Minibinder variants against a Leptospira ferredoxin

The target is a 2Fe-2S family ferredoxin from Leptospira.

Target sequence: MYYKKHVFVCDNVREEGERPSCGRAGSALLIAHMKKRLKELGLKDRIRIQRAGCLDRCELGPVQVSYPEGLWFSIKTEADAEAFIRNYIVSENLDSIADLLLTEEN

Starting binder sequence: GSVEEEIDRKQDDFMIKTMKKYGLIKAMFDGNLKGMKNFIKGLKKEIKKQKLEYVREIAKSFIAFLEEHIEDKEQ

All structures and effects on binding described here are computed predictions rather than measurements.

1. Asp8Arg + His69Thr makes predicted binding weaker than that of the starting binder, which remains the parent sequence. In the binder's first helix, Asp8 forms a salt bridge with target Lys35. Arginine finds a hydrogen bond to the backbone of target Ile49, but brings positive charge close to Lys35 and Arg48. In the fourth helix, His69 rests against target Tyr67 and Pro68 and hydrogen bonds to the proline's backbone, while threonine only grazes Pro68. Binder Asp12 also loses some contact with target Arg51. Either edit, or both, could be responsible.

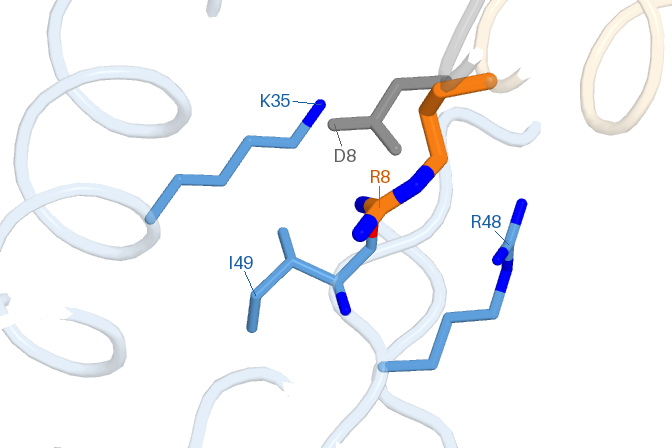
Asp8Arg, with the old side chain in gray, the new one in orange, and target Lys35, Arg48 and Ile49 in blue. The close-ups each come from a single predicted structure, whose polar contacts are dashed; the discussion ignores those that don't recur across predictions.

2. With Gln11Arg, predicted binding is about the same, and the parent sequence stays. This first-helix position still lies against target Arg48, but a hydrogen bond gives way to two neighboring positive charges. New contacts from binder Asp12 and Met15 to target Gln50 may offset that cost.

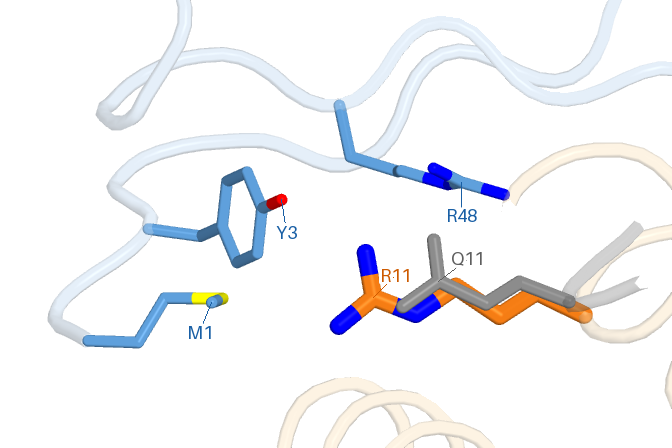
Gln11Arg beside target Met1, Tyr3 and Arg48.

3. The Met28Trp variant is predicted to bind more weakly and is set aside. From the binder's second helix, methionine touches target Phe8 and Tyr67, and its backbone hydrogen bonds to Tyr67. Tryptophan retains only the packing against Tyr67, suggesting that a flexible chain fits here better than a broad, rigid ring.

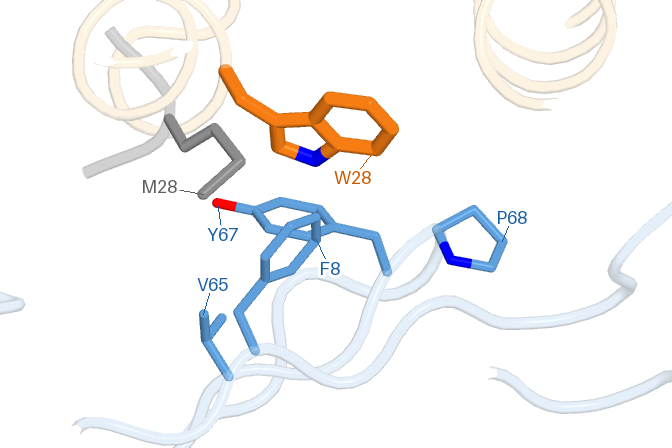
Met28Trp with target Phe8, Val65, Tyr67 and Pro68.

4. Ser61Trp also weakens predicted binding and is dropped. The small serine in the fourth helix hydrogen bonds to the backbone of target Met1. Tryptophan instead lies against target Tyr2, Tyr3 and His6. These aromatic contacts apparently do not repay the lost bond or the cost of accommodating so much bulk.

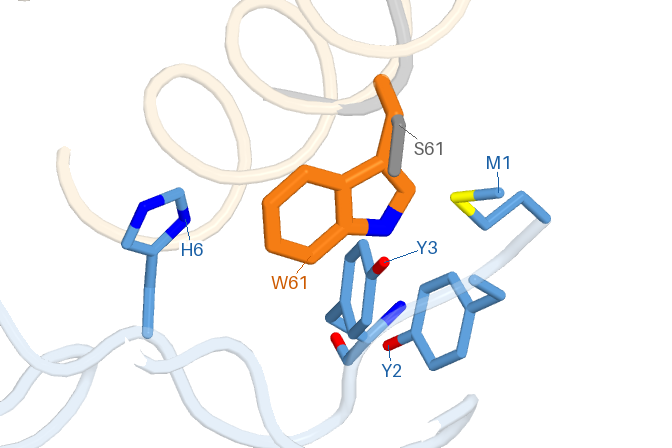
Ser61Trp near target Met1, Tyr2, Tyr3 and His6.

5. For Phe29Arg, predicted binding is stronger, and the edit enters the parent sequence. Phenylalanine in the second helix leans on target Trp72. Arginine reaches target Asp56 instead, forming a salt bridge and a hydrogen bond to its backbone, while binder Met15 gains contact with target Gln50. The pairing with this acidic loop residue probably outweighs the like charge of target Arg57, which the new side chain also touches.

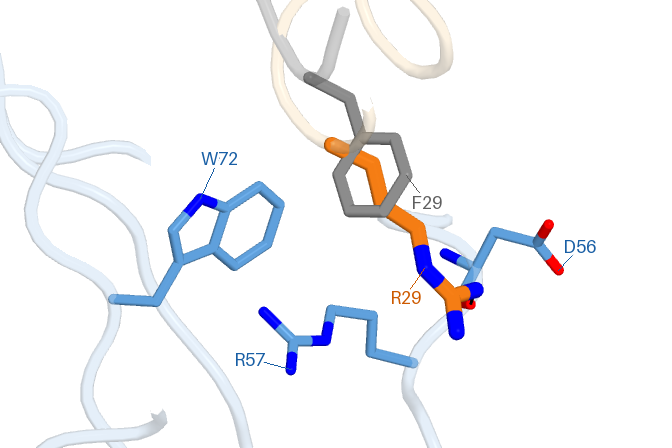
Phe29Arg with target Asp56, Arg57 and Trp72.

6. Asp30Lys + Ile58Asp is predicted to bind more tightly, and both edits are carried forward. In the fourth helix, Ile58 sits against target Tyr3, His6 and Arg48; aspartate exchanges that packing for a salt bridge with Arg48. The binder's first helix loses some contacts with target Arg48 and Gln50. Position 30, in the second helix, has no lasting contact with the target before or after. The new bridge is a plausible explanation, but neither edit is tested alone.

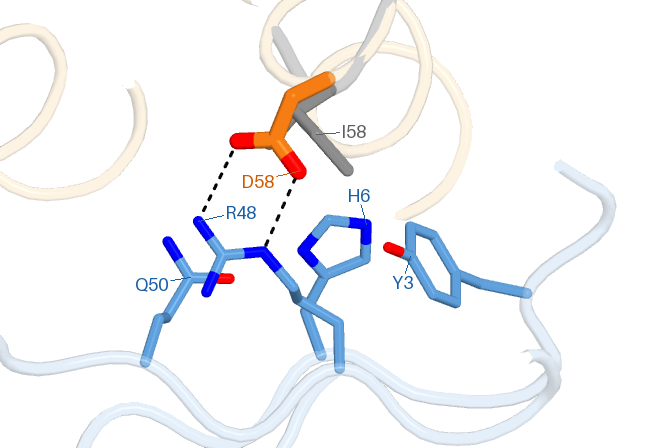
Ile58Asp among target Tyr3, His6, Arg48 and Gln50.

7. Ile25Ala strengthens predicted binding and joins the parent sequence. Both side chains touch target Leu55 from the second helix, so the contacts do not explain the gain. Alanine's preference for helices or its smaller size may help.

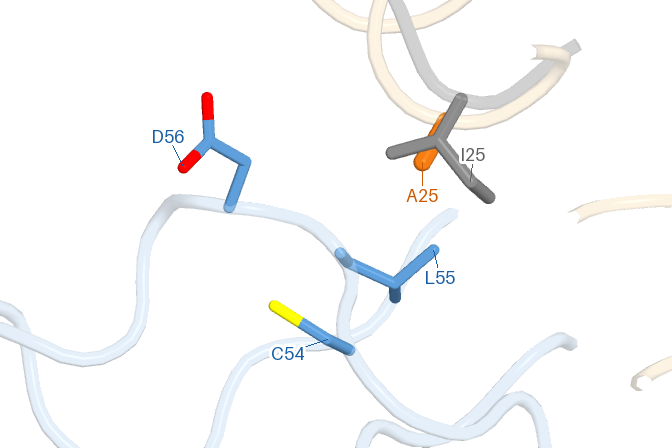
Ile25Ala next to target Cys54, Leu55 and Asp56.

8. With Ile16Tyr, predicted binding is weaker, so isoleucine stays. In the first helix it nestles against target Arg51 and Ala52. Tyrosine keeps Arg51 and hydrogen bonds to target Asp11, but leaves Ala52. The binder also shifts on the target, and its Asp8 and Asp12 change salt-bridge partners. The ring may be too large for the original arrangement.

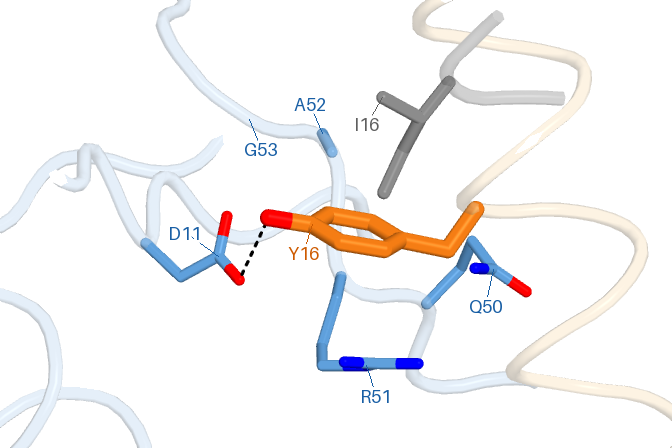
Ile16Tyr with target Asp11, Gln50, Arg51, Ala52 and Gly53.

9. Glu4Gln leaves predicted binding essentially unchanged and is not kept. Glutamate, near the start of the first helix, forms a salt bridge with target Lys44, whereas glutamine finds no consistent partner. That bridge seems to contribute little, as is common for charge pairs exposed to water.

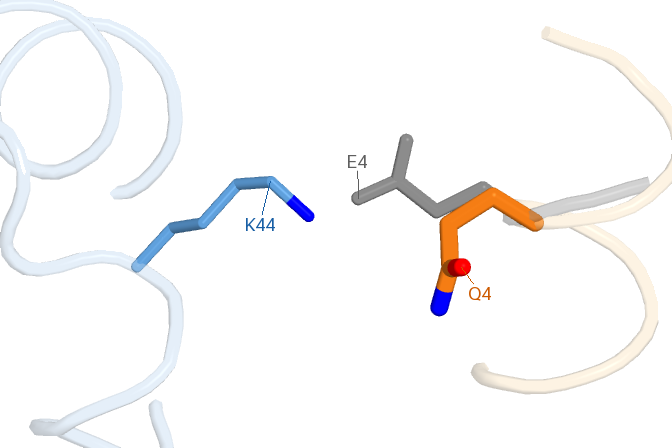
Glu4Gln and target Lys44.

10. The His69Phe variant is predicted to bind about as tightly as the parent sequence, which stands. Histidine touches target Tyr67 and hydrogen bonds to the backbone of Pro68. Phenylalanine cannot make that bond, but spreads across target Tyr67, Pro68, Glu69 and Gly70. Broader packing may roughly balance the lost polar interaction.

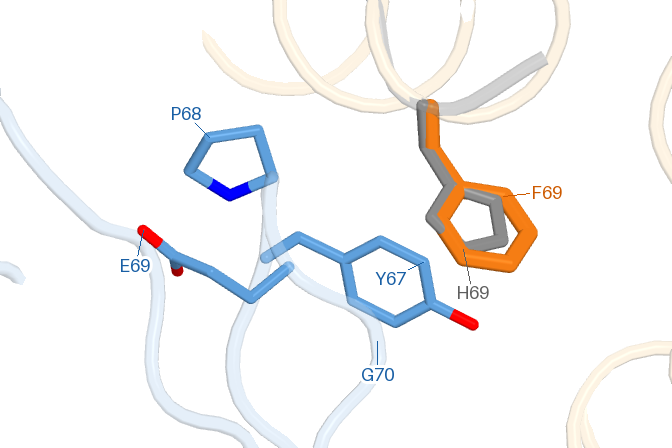
His69Phe alongside target Tyr67, Pro68, Glu69 and Gly70.

11. Glu4Phe makes little difference to predicted binding and is left out. The salt bridge to target Lys44 disappears again, and the ring settles on nothing in its place. With polar and aromatic replacements both tolerated, binder position 4 looks peripheral.

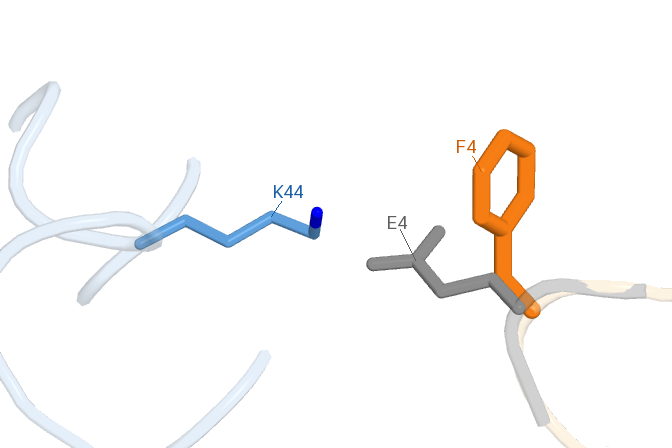
Glu4Phe and target Lys44.

12. For Ile16Asp, predicted binding is far weaker, and the edit is discarded. Aspartate forms a salt bridge with target Arg51, but binder Asp12 loses its own bridge to that residue. The new charge also sits near target Asp11, and the contact with target Ala52 is gone. Farther away, binder Ser61 and Phe62 lose contacts with target His6 and Tyr67, respectively. Together with the tyrosine result, this suggests that position 16 needs a modestly sized nonpolar side chain.

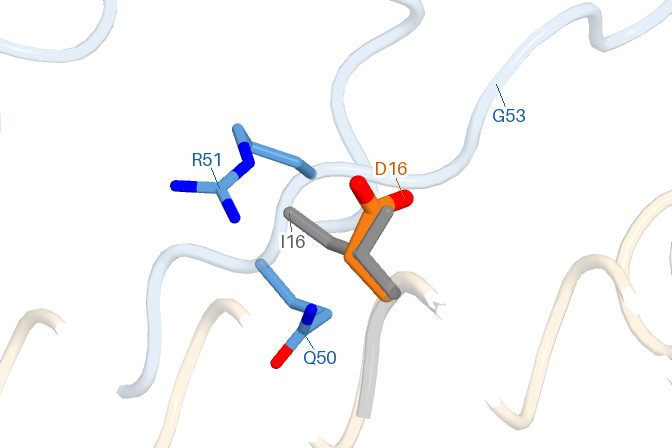
Ile16Asp, with the old binder overlaid on the new pose, near target Gln50, Arg51 and Gly53.

13. The Asp58Glu variant is predicted to bind more weakly, so the parent sequence keeps aspartate. The longer glutamate preserves the salt bridge with target Arg48 and adds hydrogen bonds to target His6 and Gln50. These contacts do not account for the decline, though a more flexible side chain may cost more to hold in place.

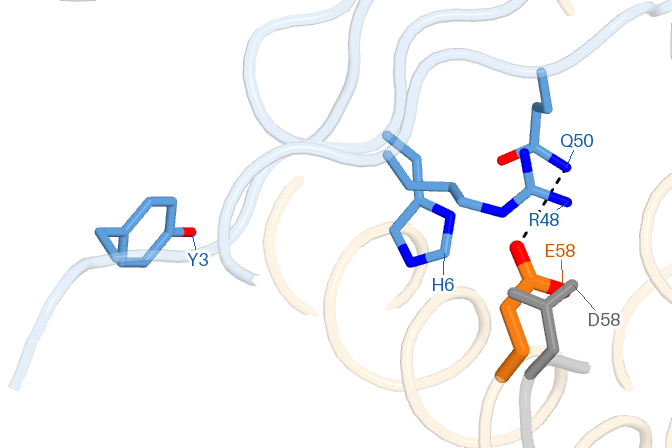
Asp58Glu among target Tyr3, His6, Arg48 and Gln50.

14. Asp13Gly has no clear effect on predicted binding and is not adopted. Glycine removes a salt bridge from the first helix to target Arg51 and offers no replacement. Binder Asp12 also pairs with that arginine, which may make this bridge dispensable.

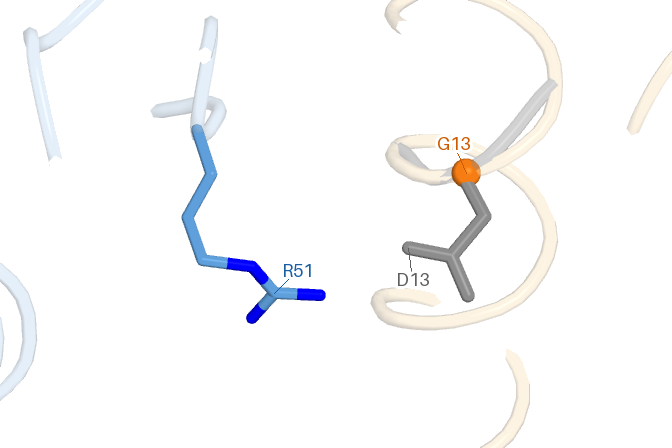
Asp13Gly and target Arg51.

15. With Phe65Leu, the binder is predicted to bind more tightly, and this variant becomes the parent sequence. In the fourth helix, phenylalanine contacts target Tyr3, Lys4, His6, Tyr67 and Pro68. Leucine lets go of both tyrosines and adds target Lys5. Nearby, binder Ser61 gains a hydrogen bond to the backbone of target Tyr3, and binder Ala64 meets target Tyr2. The smaller hydrophobic residue may let the helix settle against the target's N-terminal segment.

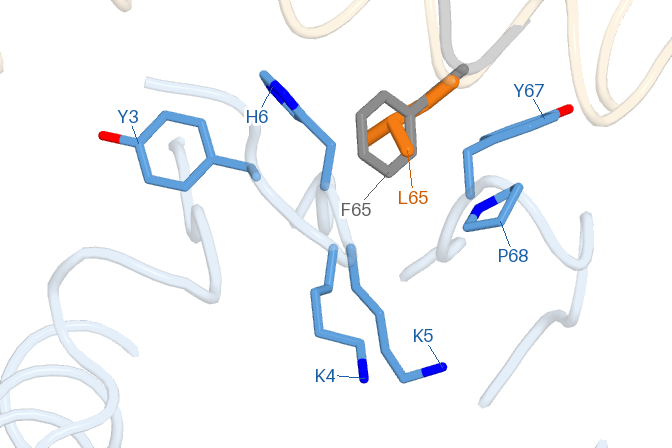
Phe65Leu with target Tyr3, Lys4, Lys5, His6, Tyr67 and Pro68.

16. His69Phe, now tried alongside Leu65, again leaves predicted binding about level, and histidine is retained. As before, the hydrogen bond to the backbone of target Pro68 is traded for added contact with target Glu69 and Gly70. Changing the neighbor one helical turn away does not appear to alter that balance.

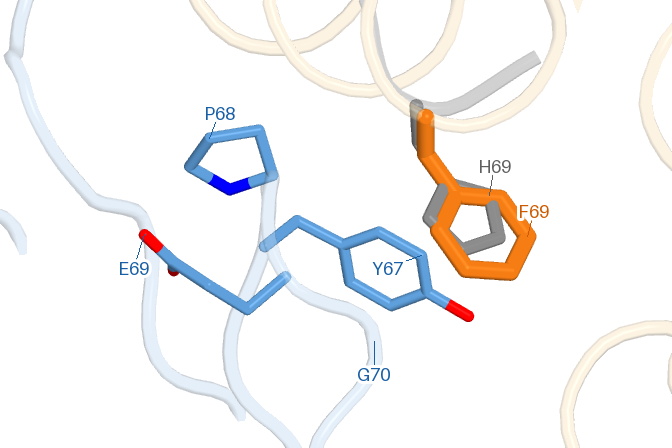
His69Phe near target Tyr67, Pro68, Glu69 and Gly70.

The best design is variant 15, which carries Ile25Ala + Phe29Arg + Asp30Lys + Ile58Asp + Phe65Leu. Its predicted binding is far stronger than that of the starting binder, and its interface is modelled with confidence.

Final binder sequence: GSVEEEIDRKQDDFMIKTMKKYGLAKAMRKGNLKGMKNFIKGLKKEIKKQKLEYVREDAKSFIALLEEHIEDKEQ

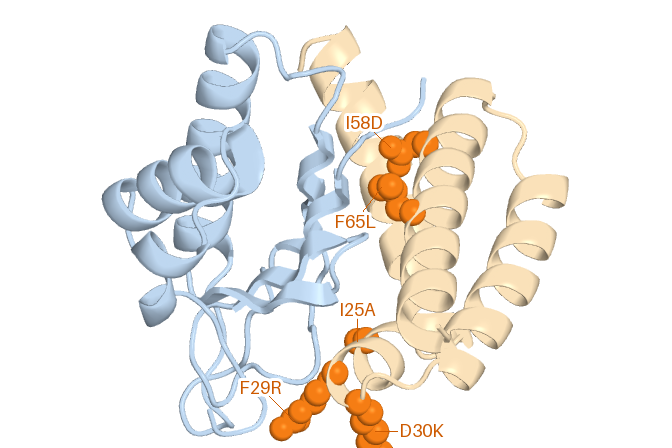
The final complex, with the target in pale blue, the binder in pale orange, and side chains that differ from the start as orange spheres.

Against this target, the predictions favor acidic side chains facing the basic surface: binder Asp8 pairs with target Lys35, binder Asp12 with target Arg48 and Arg51, and binder Asp58 with target Arg48. At position 58, aspartate is preferred to the longer glutamate. The target's loop bearing Asp56 and Glu59 suits the opposite charge, supplied by binder Arg29. The salt bridges from binder positions 4 and 13 appear optional.

For nonpolar contacts, the predictions favor restraint in size. Binder Ile16 fits against target Arg51 and Ala52, binder Ala25 against target Leu55, binder Met28 against target Val65 and Tyr67, and binder Leu65 against target Lys4 through His6 and Pro68. Binder Met15, Met19 and Phe62 cover target Phe8, although no variant tests them. A small hydrogen-bonding serine suits binder position 61, and position 69 accepts histidine or phenylalanine. The changes to avoid are bulky aromatics at binder positions 16, 28 and 61, possibly a positive charge at 8 or threonine at 69, and above all a negative charge at 16.